Student: What is the starting design, and how does it sit on its target, an N-acetyltransferase from Actinomycetes?

Target: MAIRLARADDLAAIERFAVDVVPAHYAPILGEDAALAQLQWWTPARMQPAVEAHRVHVAVEGQAIVGVAETGVLGEDHVVWKLYLAPELRGRAIGADLLQHAVAPLRKVTDHVLVEHFAGNTKAARFYEREGWAVVRTEASRSGDPAAAIVWRRFTFAR

Starting minibinder: MKAYDELTDEEKAEILAYAHKMGFVIDEDELYAFLEEYIEENGKKDLTYEQIAIELVKFYRHY

Modelled complex:
């Protein structure tokens, strides 16, 4: 199992990974239609700029992509936009290794990185808490559903 | 801030360029849908185009 930067020729495989992983992740939170709509952000056209900018990191087992992480920015804050693993690999510390690989380059340009997750995603909450990402705010959902509220967490690099 | 139909093509492109810098390729139909809902819920806030792009990204990132 290897963790590396994504390349342009990974784009189709990243989309195939997303088809298998992303709707299943979101359907309990958002419902089936909205969960399927999340795939629009995983097309080669939508992901190519991030891959070209070296912001996409993949976990690979054999020739299969089994994890994807992506960073970006929101205003002046650096953000982890994506962190996903194939279901069979969850609980194997691969998520922590992929997350650390994705944020490591950011140490040179910022003191901290943000991440967000739905409040109802308690597995993500436990994972980020264990990895040292502390809650900094919660934003209410438009629907008022507490499970759909967005929890923002921060990781601060050691000096 | 302006409703979608009040924005020039240059202003739309500026908002979308900020979103692209944040990591999101967003098209004009998506910008339209966001502005309609944001203004309906919040009124016309006094936001810069970068601040509009921040709200645009947050709108689509989770939904």
């Amino acid at each position: 199992m290897a963790i590396r930067l994504a390349r342009a020729d990974d784009l189709a495989a990243i989309e195939r990974f997303a088809v298998d992983v992303v709707p299943a992740h979101y359907a309990p939170i958002l419902g089936e239609d909205a969960a399927l709509a999340q795939l629009q952000w995983w097309t080669p056209a939508r992901m190519q700029p991030a891959v070209e900018a070296h912001r996409v990191h993949v976990a690979v087992e054999g020739q299969a992509i089994v994890g994807v992480a992506e960073t970006g920015v929101l205003g002046e804050d650096h953000v982890v936009w994506k962190l996903y693993l194939a279901p069979e690999l969850r609980g194997r510390a691969i998520g922590a290794d992929l997350l650390q690989h994705a944020v490591a380059p950011l140490r040179k340009v910022t003191d901290h990185v943000l991440v967000e997750h739905f409040a109802g995603n308690t597995k993500a909450a436990r994972f980020y808490e264990r990895e040292g990402w502390a809650v900094v705010r919660t934003e209410a959902s438009r629907s008022g559903d507490p499970a759909a509220a967005i929890v923002w967490r921060r990781f601060t690099f050691a000096r | 801030m302006k409703a979608y139909d009040e924005l020039t093509d240059e202003e739309k492109a500026e908002i979308l360029a900020y979103a692209h810098k944040m990591g999101f390729v967003i098209d004009e139909d998506e910008l339209y849908a966001f502005l309609e809902e944001y203004i309906e819920e919040n009124g016309k806030k006094d936001l810069t185009y970068e601040q509009i792009a921040i709200e645009l990204v947050k709108f689509y990132r989770h939904y």

Tutor: Every structure and binding outcome here is a computer prediction, not a measurement. The binder's first helix lies against target P49, V73 and L74, and the following loop meets target W41, R46 and W81. Its second helix offers acidic residues to target arginines, while its third helix and tail run from target L74 to E116 and R142.

Student: Binder F24 rests on target W81. Tell me what F24Y does to affinity.

Tutor: It leaves predicted affinity about unchanged. Tyrosine touches both target W41 and W81, but its hydroxyl seems to add little. The starting sequence remains the working design.

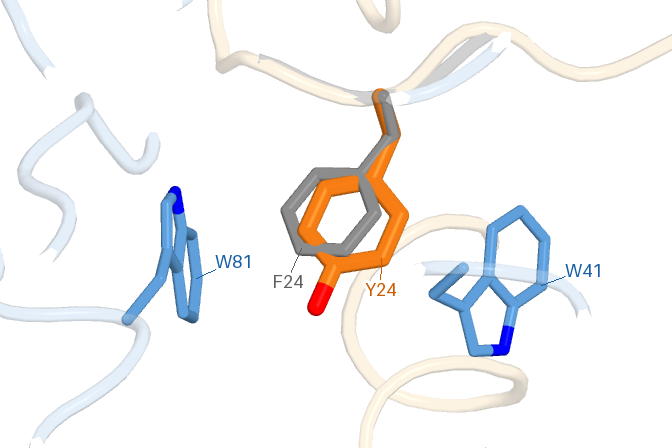
F24Y beside target W41 and W81, with the old side chain gray, the new one orange and target residues blue. Dashes in these pictures mark polar contacts in a single prediction; some don't hold up in repeat predictions, and the text doesn't count them.

Student: In the same loop, binder I26 contacts target W41. Would I26F hurt how this binder sticks?

Tutor: No, it should help, actually, and it joins the working design. Phenylalanine may suit the flat ring of target W41 better. Elsewhere, backbone hydrogen bonds to target R142 appear and some salt bridges vanish, so the cause may not be purely local.

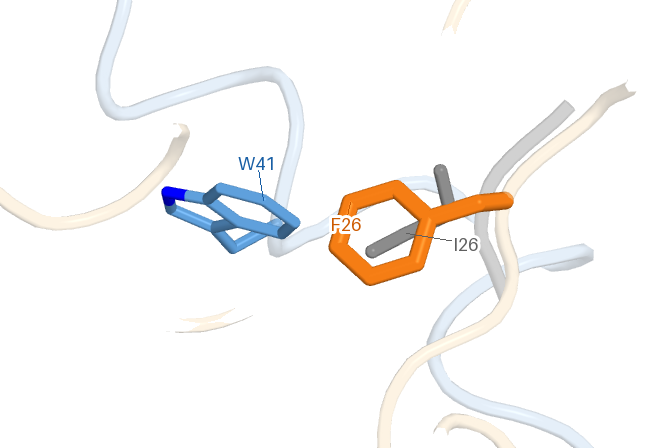
I26F beside target W41.

Student: In the tail, binder H62 hydrogen-bonds to target E116 and touches I150. True or false: H62R weakens binding.

Tutor: False, predicted binding strengthens, and H62R is kept. Arginine forms salt bridges with target E116 and E139 and lies against R142 and I150. Its length and positive charge probably suit this acidic patch.

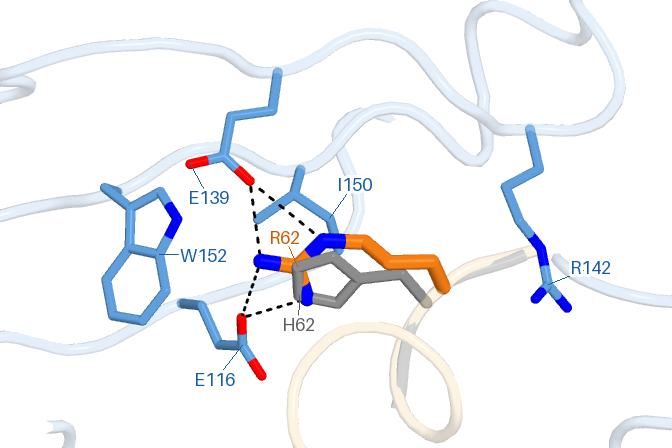
H62R among target E116, E139, R142 and I150.

Student: On the third helix, binder Y60 leans on target W41. Is Y60M neutral for binding?

Tutor: No, it's predicted to be detrimental. Methionine still reaches target W41, but a flexible chain may cover the tryptophan less well than a ring does.

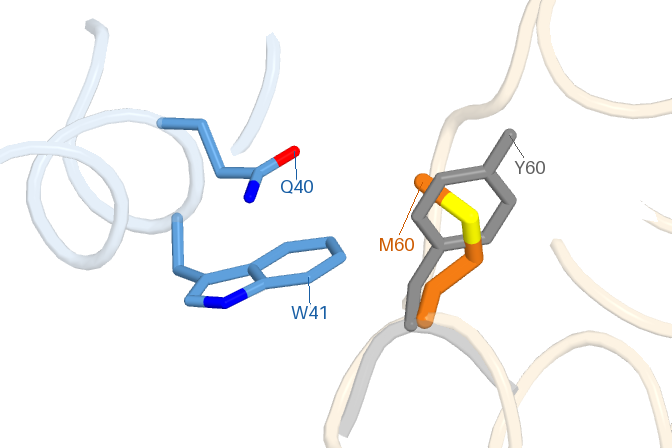
Y60M beside target Q40 and W41.

Student: Binder R61 lies against target W81 and forms a salt bridge with E116. What does R61V do to affinity?

Tutor: It lowers predicted affinity sharply. The model cannot place the valine reliably, so its contacts are unknown, but a short, uncharged side chain presumably cannot replace that salt bridge.

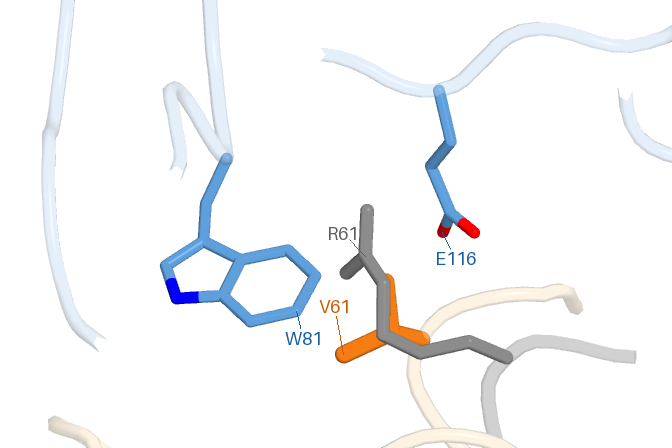
R61V beside target W81 and E116.

Student: Binder Y60 touches target W41, and binder R62 pairs with target E116 and E139. Would Y60L/R62H hurt binding?

Tutor: Yes, it's predicted to hurt. Leucine stays on target W41, while histidine replaces the salt bridges with a hydrogen bond to target E116. Undoing the earlier gain at position 62 probably contributes, but the two effects can't be separated.

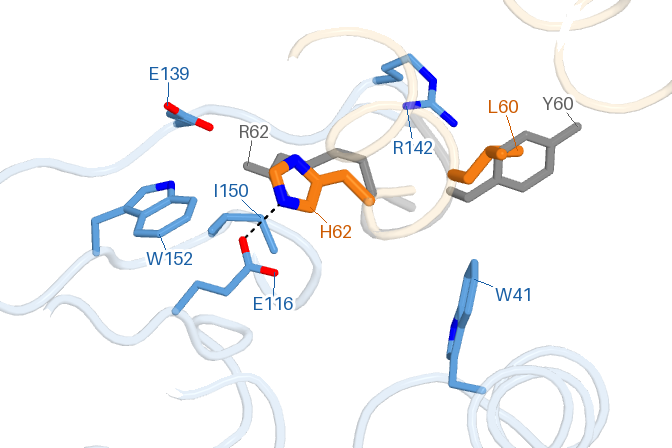
Y60L/R62H with target W41, E116 and E139.

Student: True or false: R62Y, replacing that same partner of target E116 and E139, makes a weaker binder.

Tutor: True, it becomes much weaker in the model. Tyrosine hydrogen-bonds to target E139 and W152, yet these neutral contacts apparently cannot stand in for charge pairing.

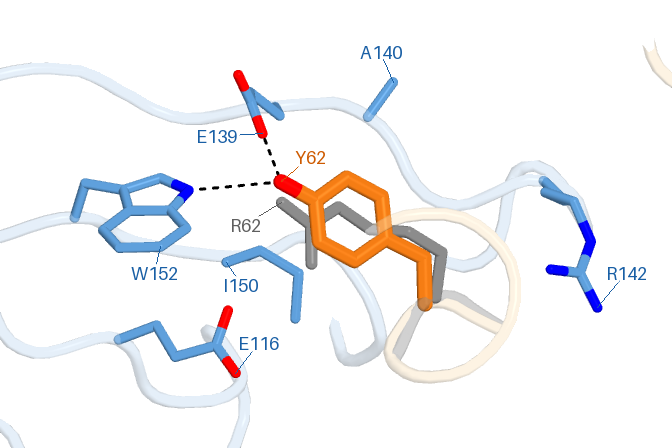
R62Y among target E116, E139, I150 and W152.

Student: Binder Y63 nestles among target L30, A34 and F118, hydrogen-bonds to Q38, and pairs backbones with R142 and S143. Is Y63P neutral?

Tutor: No, it's predicted to be very detrimental. Proline touches target F118 and A148 but loses L30, A34, Q38 and S143. It lacks tyrosine's reach, hydroxyl and backbone NH, any of which could matter.

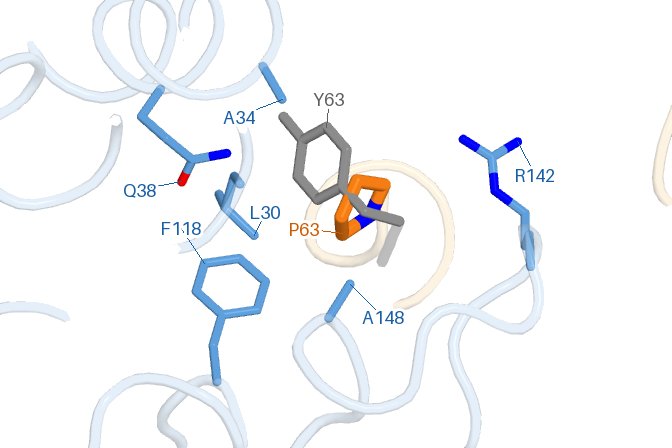
Y63P among target L30, A34, Q38, F118 and A148.

Student: Binder V57 sits on target L74 and W81, and binder R62 spans the target's glutamates. Tell me what V57I/R62Y does to affinity.

Tutor: It greatly lowers computed affinity. Isoleucine only grazes target L74, and tyrosine hydrogen-bonds to target E116 without forming salt bridges. R62Y alone already brings a large loss, so this says little about V57I.

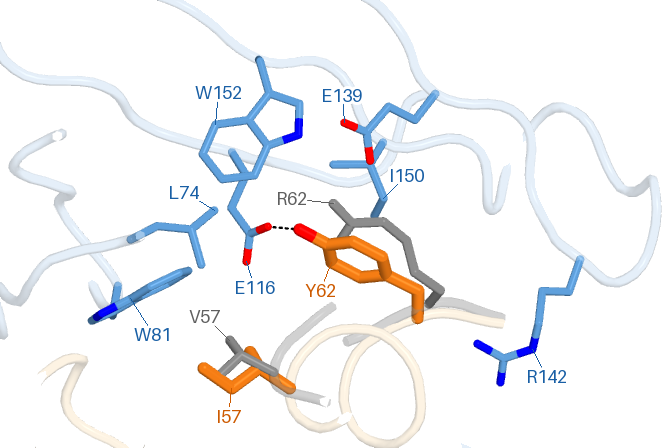
V57I/R62Y with target L74, W81, E116 and E139.

Student: On the first helix, binder M22 covers target V73 and L74, with backbone hydrogen bonds to V73 and W81. Would M22N hurt?

Tutor: Yes, it's predicted to hurt badly. Asparagine touches target V73 and bonds to the backbone of G75, but the L74 contact and original hydrogen bonds go. A short polar group seems ill suited to this greasy strand.

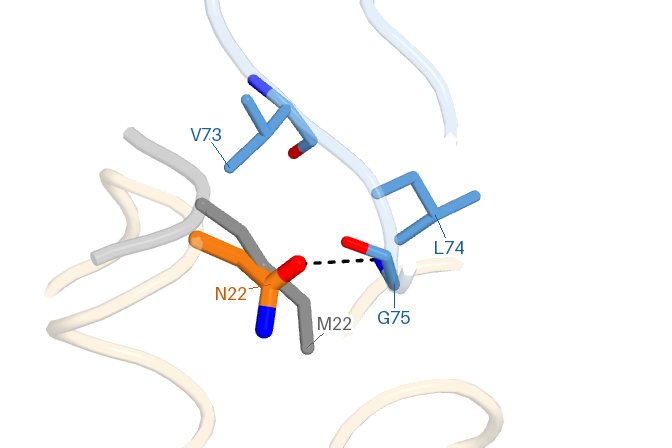
M22N beside target V73, L74 and G75.

Student: True or false: M22I, at that same spot on target V73 and L74, weakens binding.

Tutor: True, predicted binding weakens. Isoleucine keeps the backbone bonds and touches target L74 and W81, but binder I54 and V57 lose contacts. Branching near the backbone may disturb the neighboring packing.

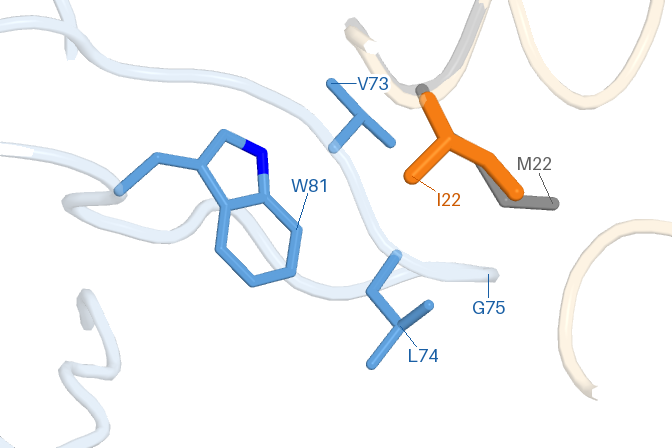
M22I beside target V73, L74, G75 and W81.

Student: Binder R61 lies against target W81 and E116. Is R61K neutral as far as binding goes?

Tutor: No, it's detrimental in the model. Lysine keeps the salt bridge and the contact with target W81 but no longer nestles against E116. Arginine's broad, flat tip probably matters alongside its charge.

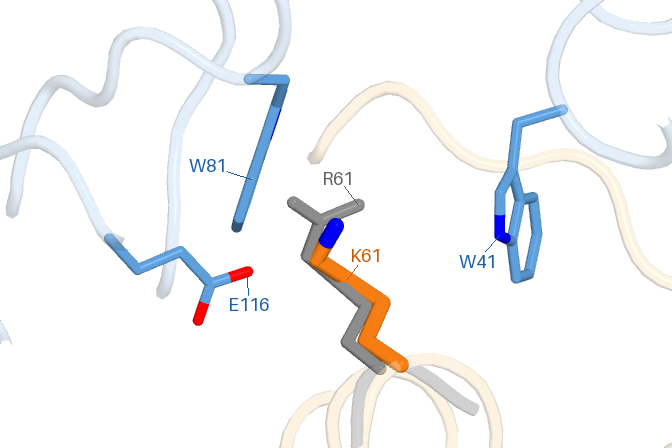
R61K among target W41, W81 and E116.

Student: Binder H20 touches target P49, while binder Y32, on the second helix, has no lasting target contact. What does H20L/Y32K do to affinity?

Tutor: It raises predicted affinity, and both edits enter the working design. Leucine rests on target P49, now joined by binder V25, while the lysine has no consistent partner. A nonpolar residue may suit the proline ring better, but neither edit can be credited alone.

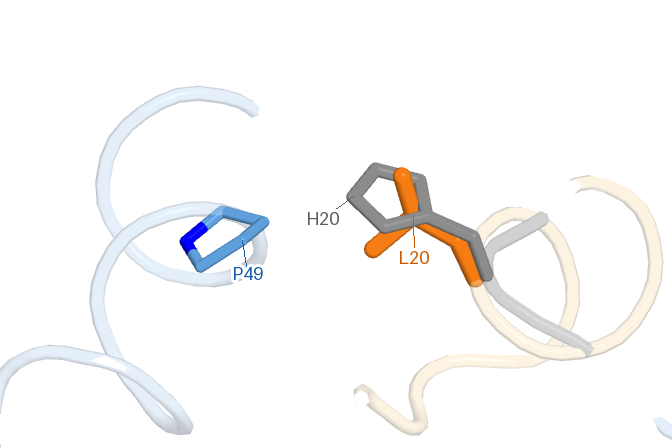
H20L beside target P49.

Student: Binder M22 covers target V73 and L74, and binder Y60 meets target W41. Would M22I/Y60V hurt how it sticks?

Tutor: Yes, a large loss is expected. Both positions keep those partners, but binder I54 loses target G75 and binder V57 loses target L74, as with M22I alone. Shrinking the residue against target W41 may add to the cost.

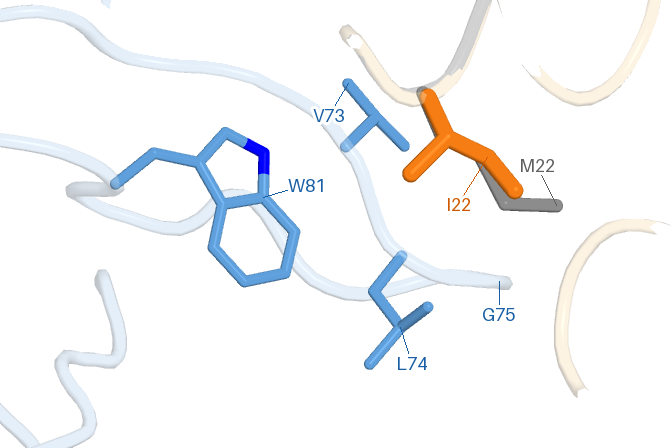
M22I beside target V73, L74, G75 and W81.

Student: Binder F24 still rests on target W81. True or false: F24M makes a weaker binder.

Tutor: False; its predicted binding barely shifts, and the working design keeps F24. Methionine touches target W41 instead. Taken with F24Y, this suggests the position accepts various large, mostly nonpolar residues.

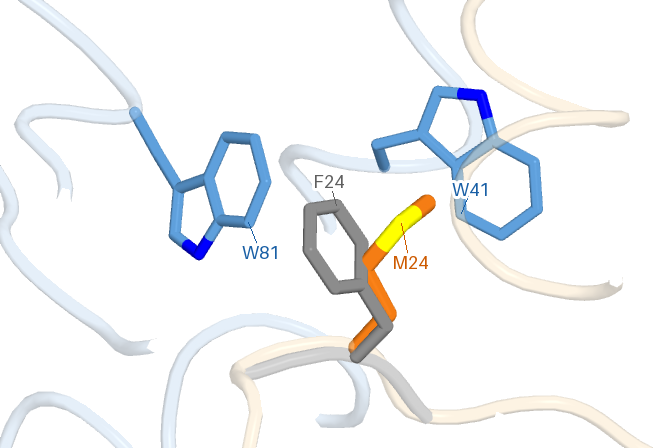
F24M beside target W41 and W81.

Student: Binder R62 pairs with target E116 and E139 and touches I150. Is R62V neutral?

Tutor: No, it's predicted to be strongly detrimental. Valine retains only target I150, and binder Y63 loses target L30, A34 and Q38. The salt bridges may also help seat the tail.

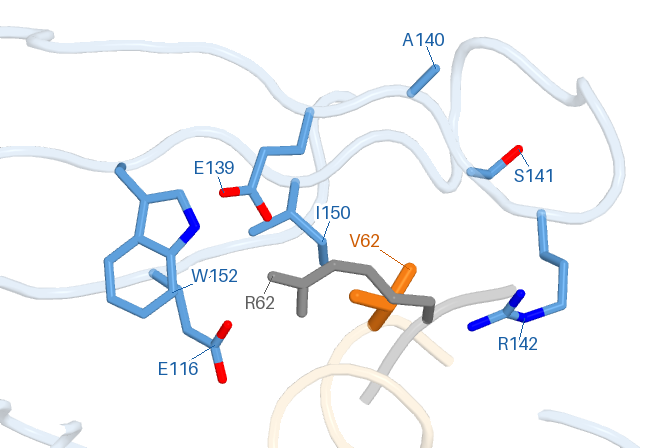
R62V among target E116, E139 and I150.

Student: With binder Y60 on target W41 and binder R62 on the glutamates, tell me what Y60L/R62H does to the current working design.

Tutor: It lowers predicted affinity, this time steeply. Leucine again touches target W41, and histidine hydrogen-bonds to target E116, so lost charge pairing is again a suspect. Binder D27 also loses its salt bridge to target R46, though the contacts don't clearly explain the larger drop.

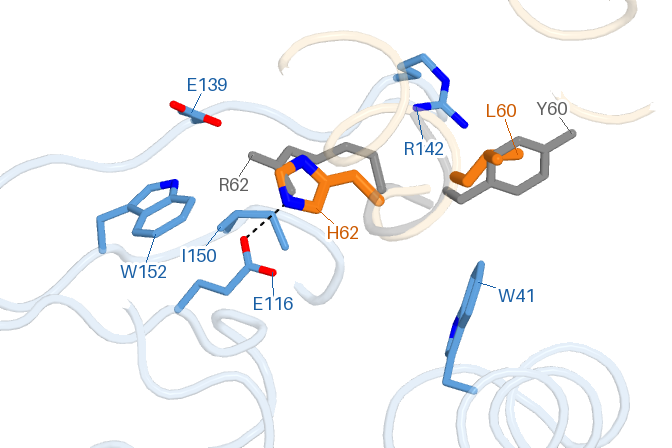
Y60L/R62H with target W41, E116 and E139.

Student: Binder Y63 sits against target L30, A34, Q38 and F118. Would Y63E hurt binding?

Tutor: Yes, it's predicted to hurt greatly. Glutamate gives up that pocket for a salt bridge with target R142, and binder R62 loses its bridge to target E116. The new charge pair seems a poor trade for aromatic packing.

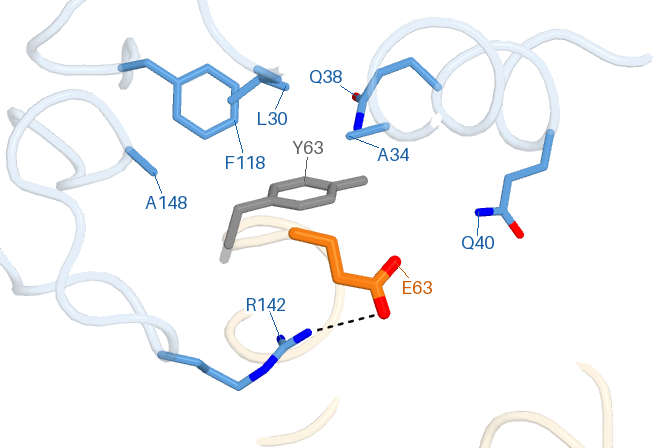
Y63E among target L30, A34, Q38, F118 and R142.

Student: Which design is best overall?

Tutor: The one carrying H20L/I26F/Y32K/H62R. It is predicted to bind far better than the start, with a confidently modelled interface.

Final design: MKAYDELTDEEKAEILAYALKMGFVFDEDELKAFLEEYIEENGKKDLTYEQIAIELVKFYRRY

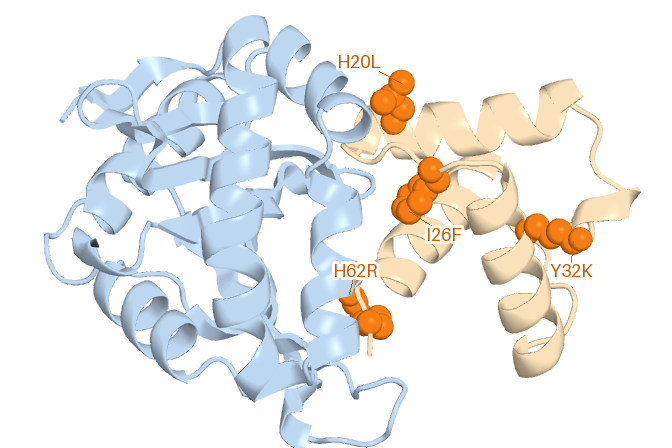
The final complex, with the target pale blue, the binder pale orange and side chains that differ from the start as orange spheres.

Student: So what does this target want from a binder?

Tutor: The predictions favor arginines at binder positions 61 and 62, facing the acidic patch of target E116 and E139, and tyrosine at 63, among target L30, A34, Q38 and F118. They favor aromatic rings at binder 26 and 60 against target W41, and methionine at 22 along target V73 and L74. Leucine at binder 20, on target P49, is supported only together with lysine at 32, while position 24 is fairly tolerant.

They argue against removing either arginine, even for lysine at 61, against proline or glutamate at 63, against losing the ring at 60, and against short polar or branched residues at 22. Keeping a contact is often not enough: the side chain's shape and charge appear to matter too.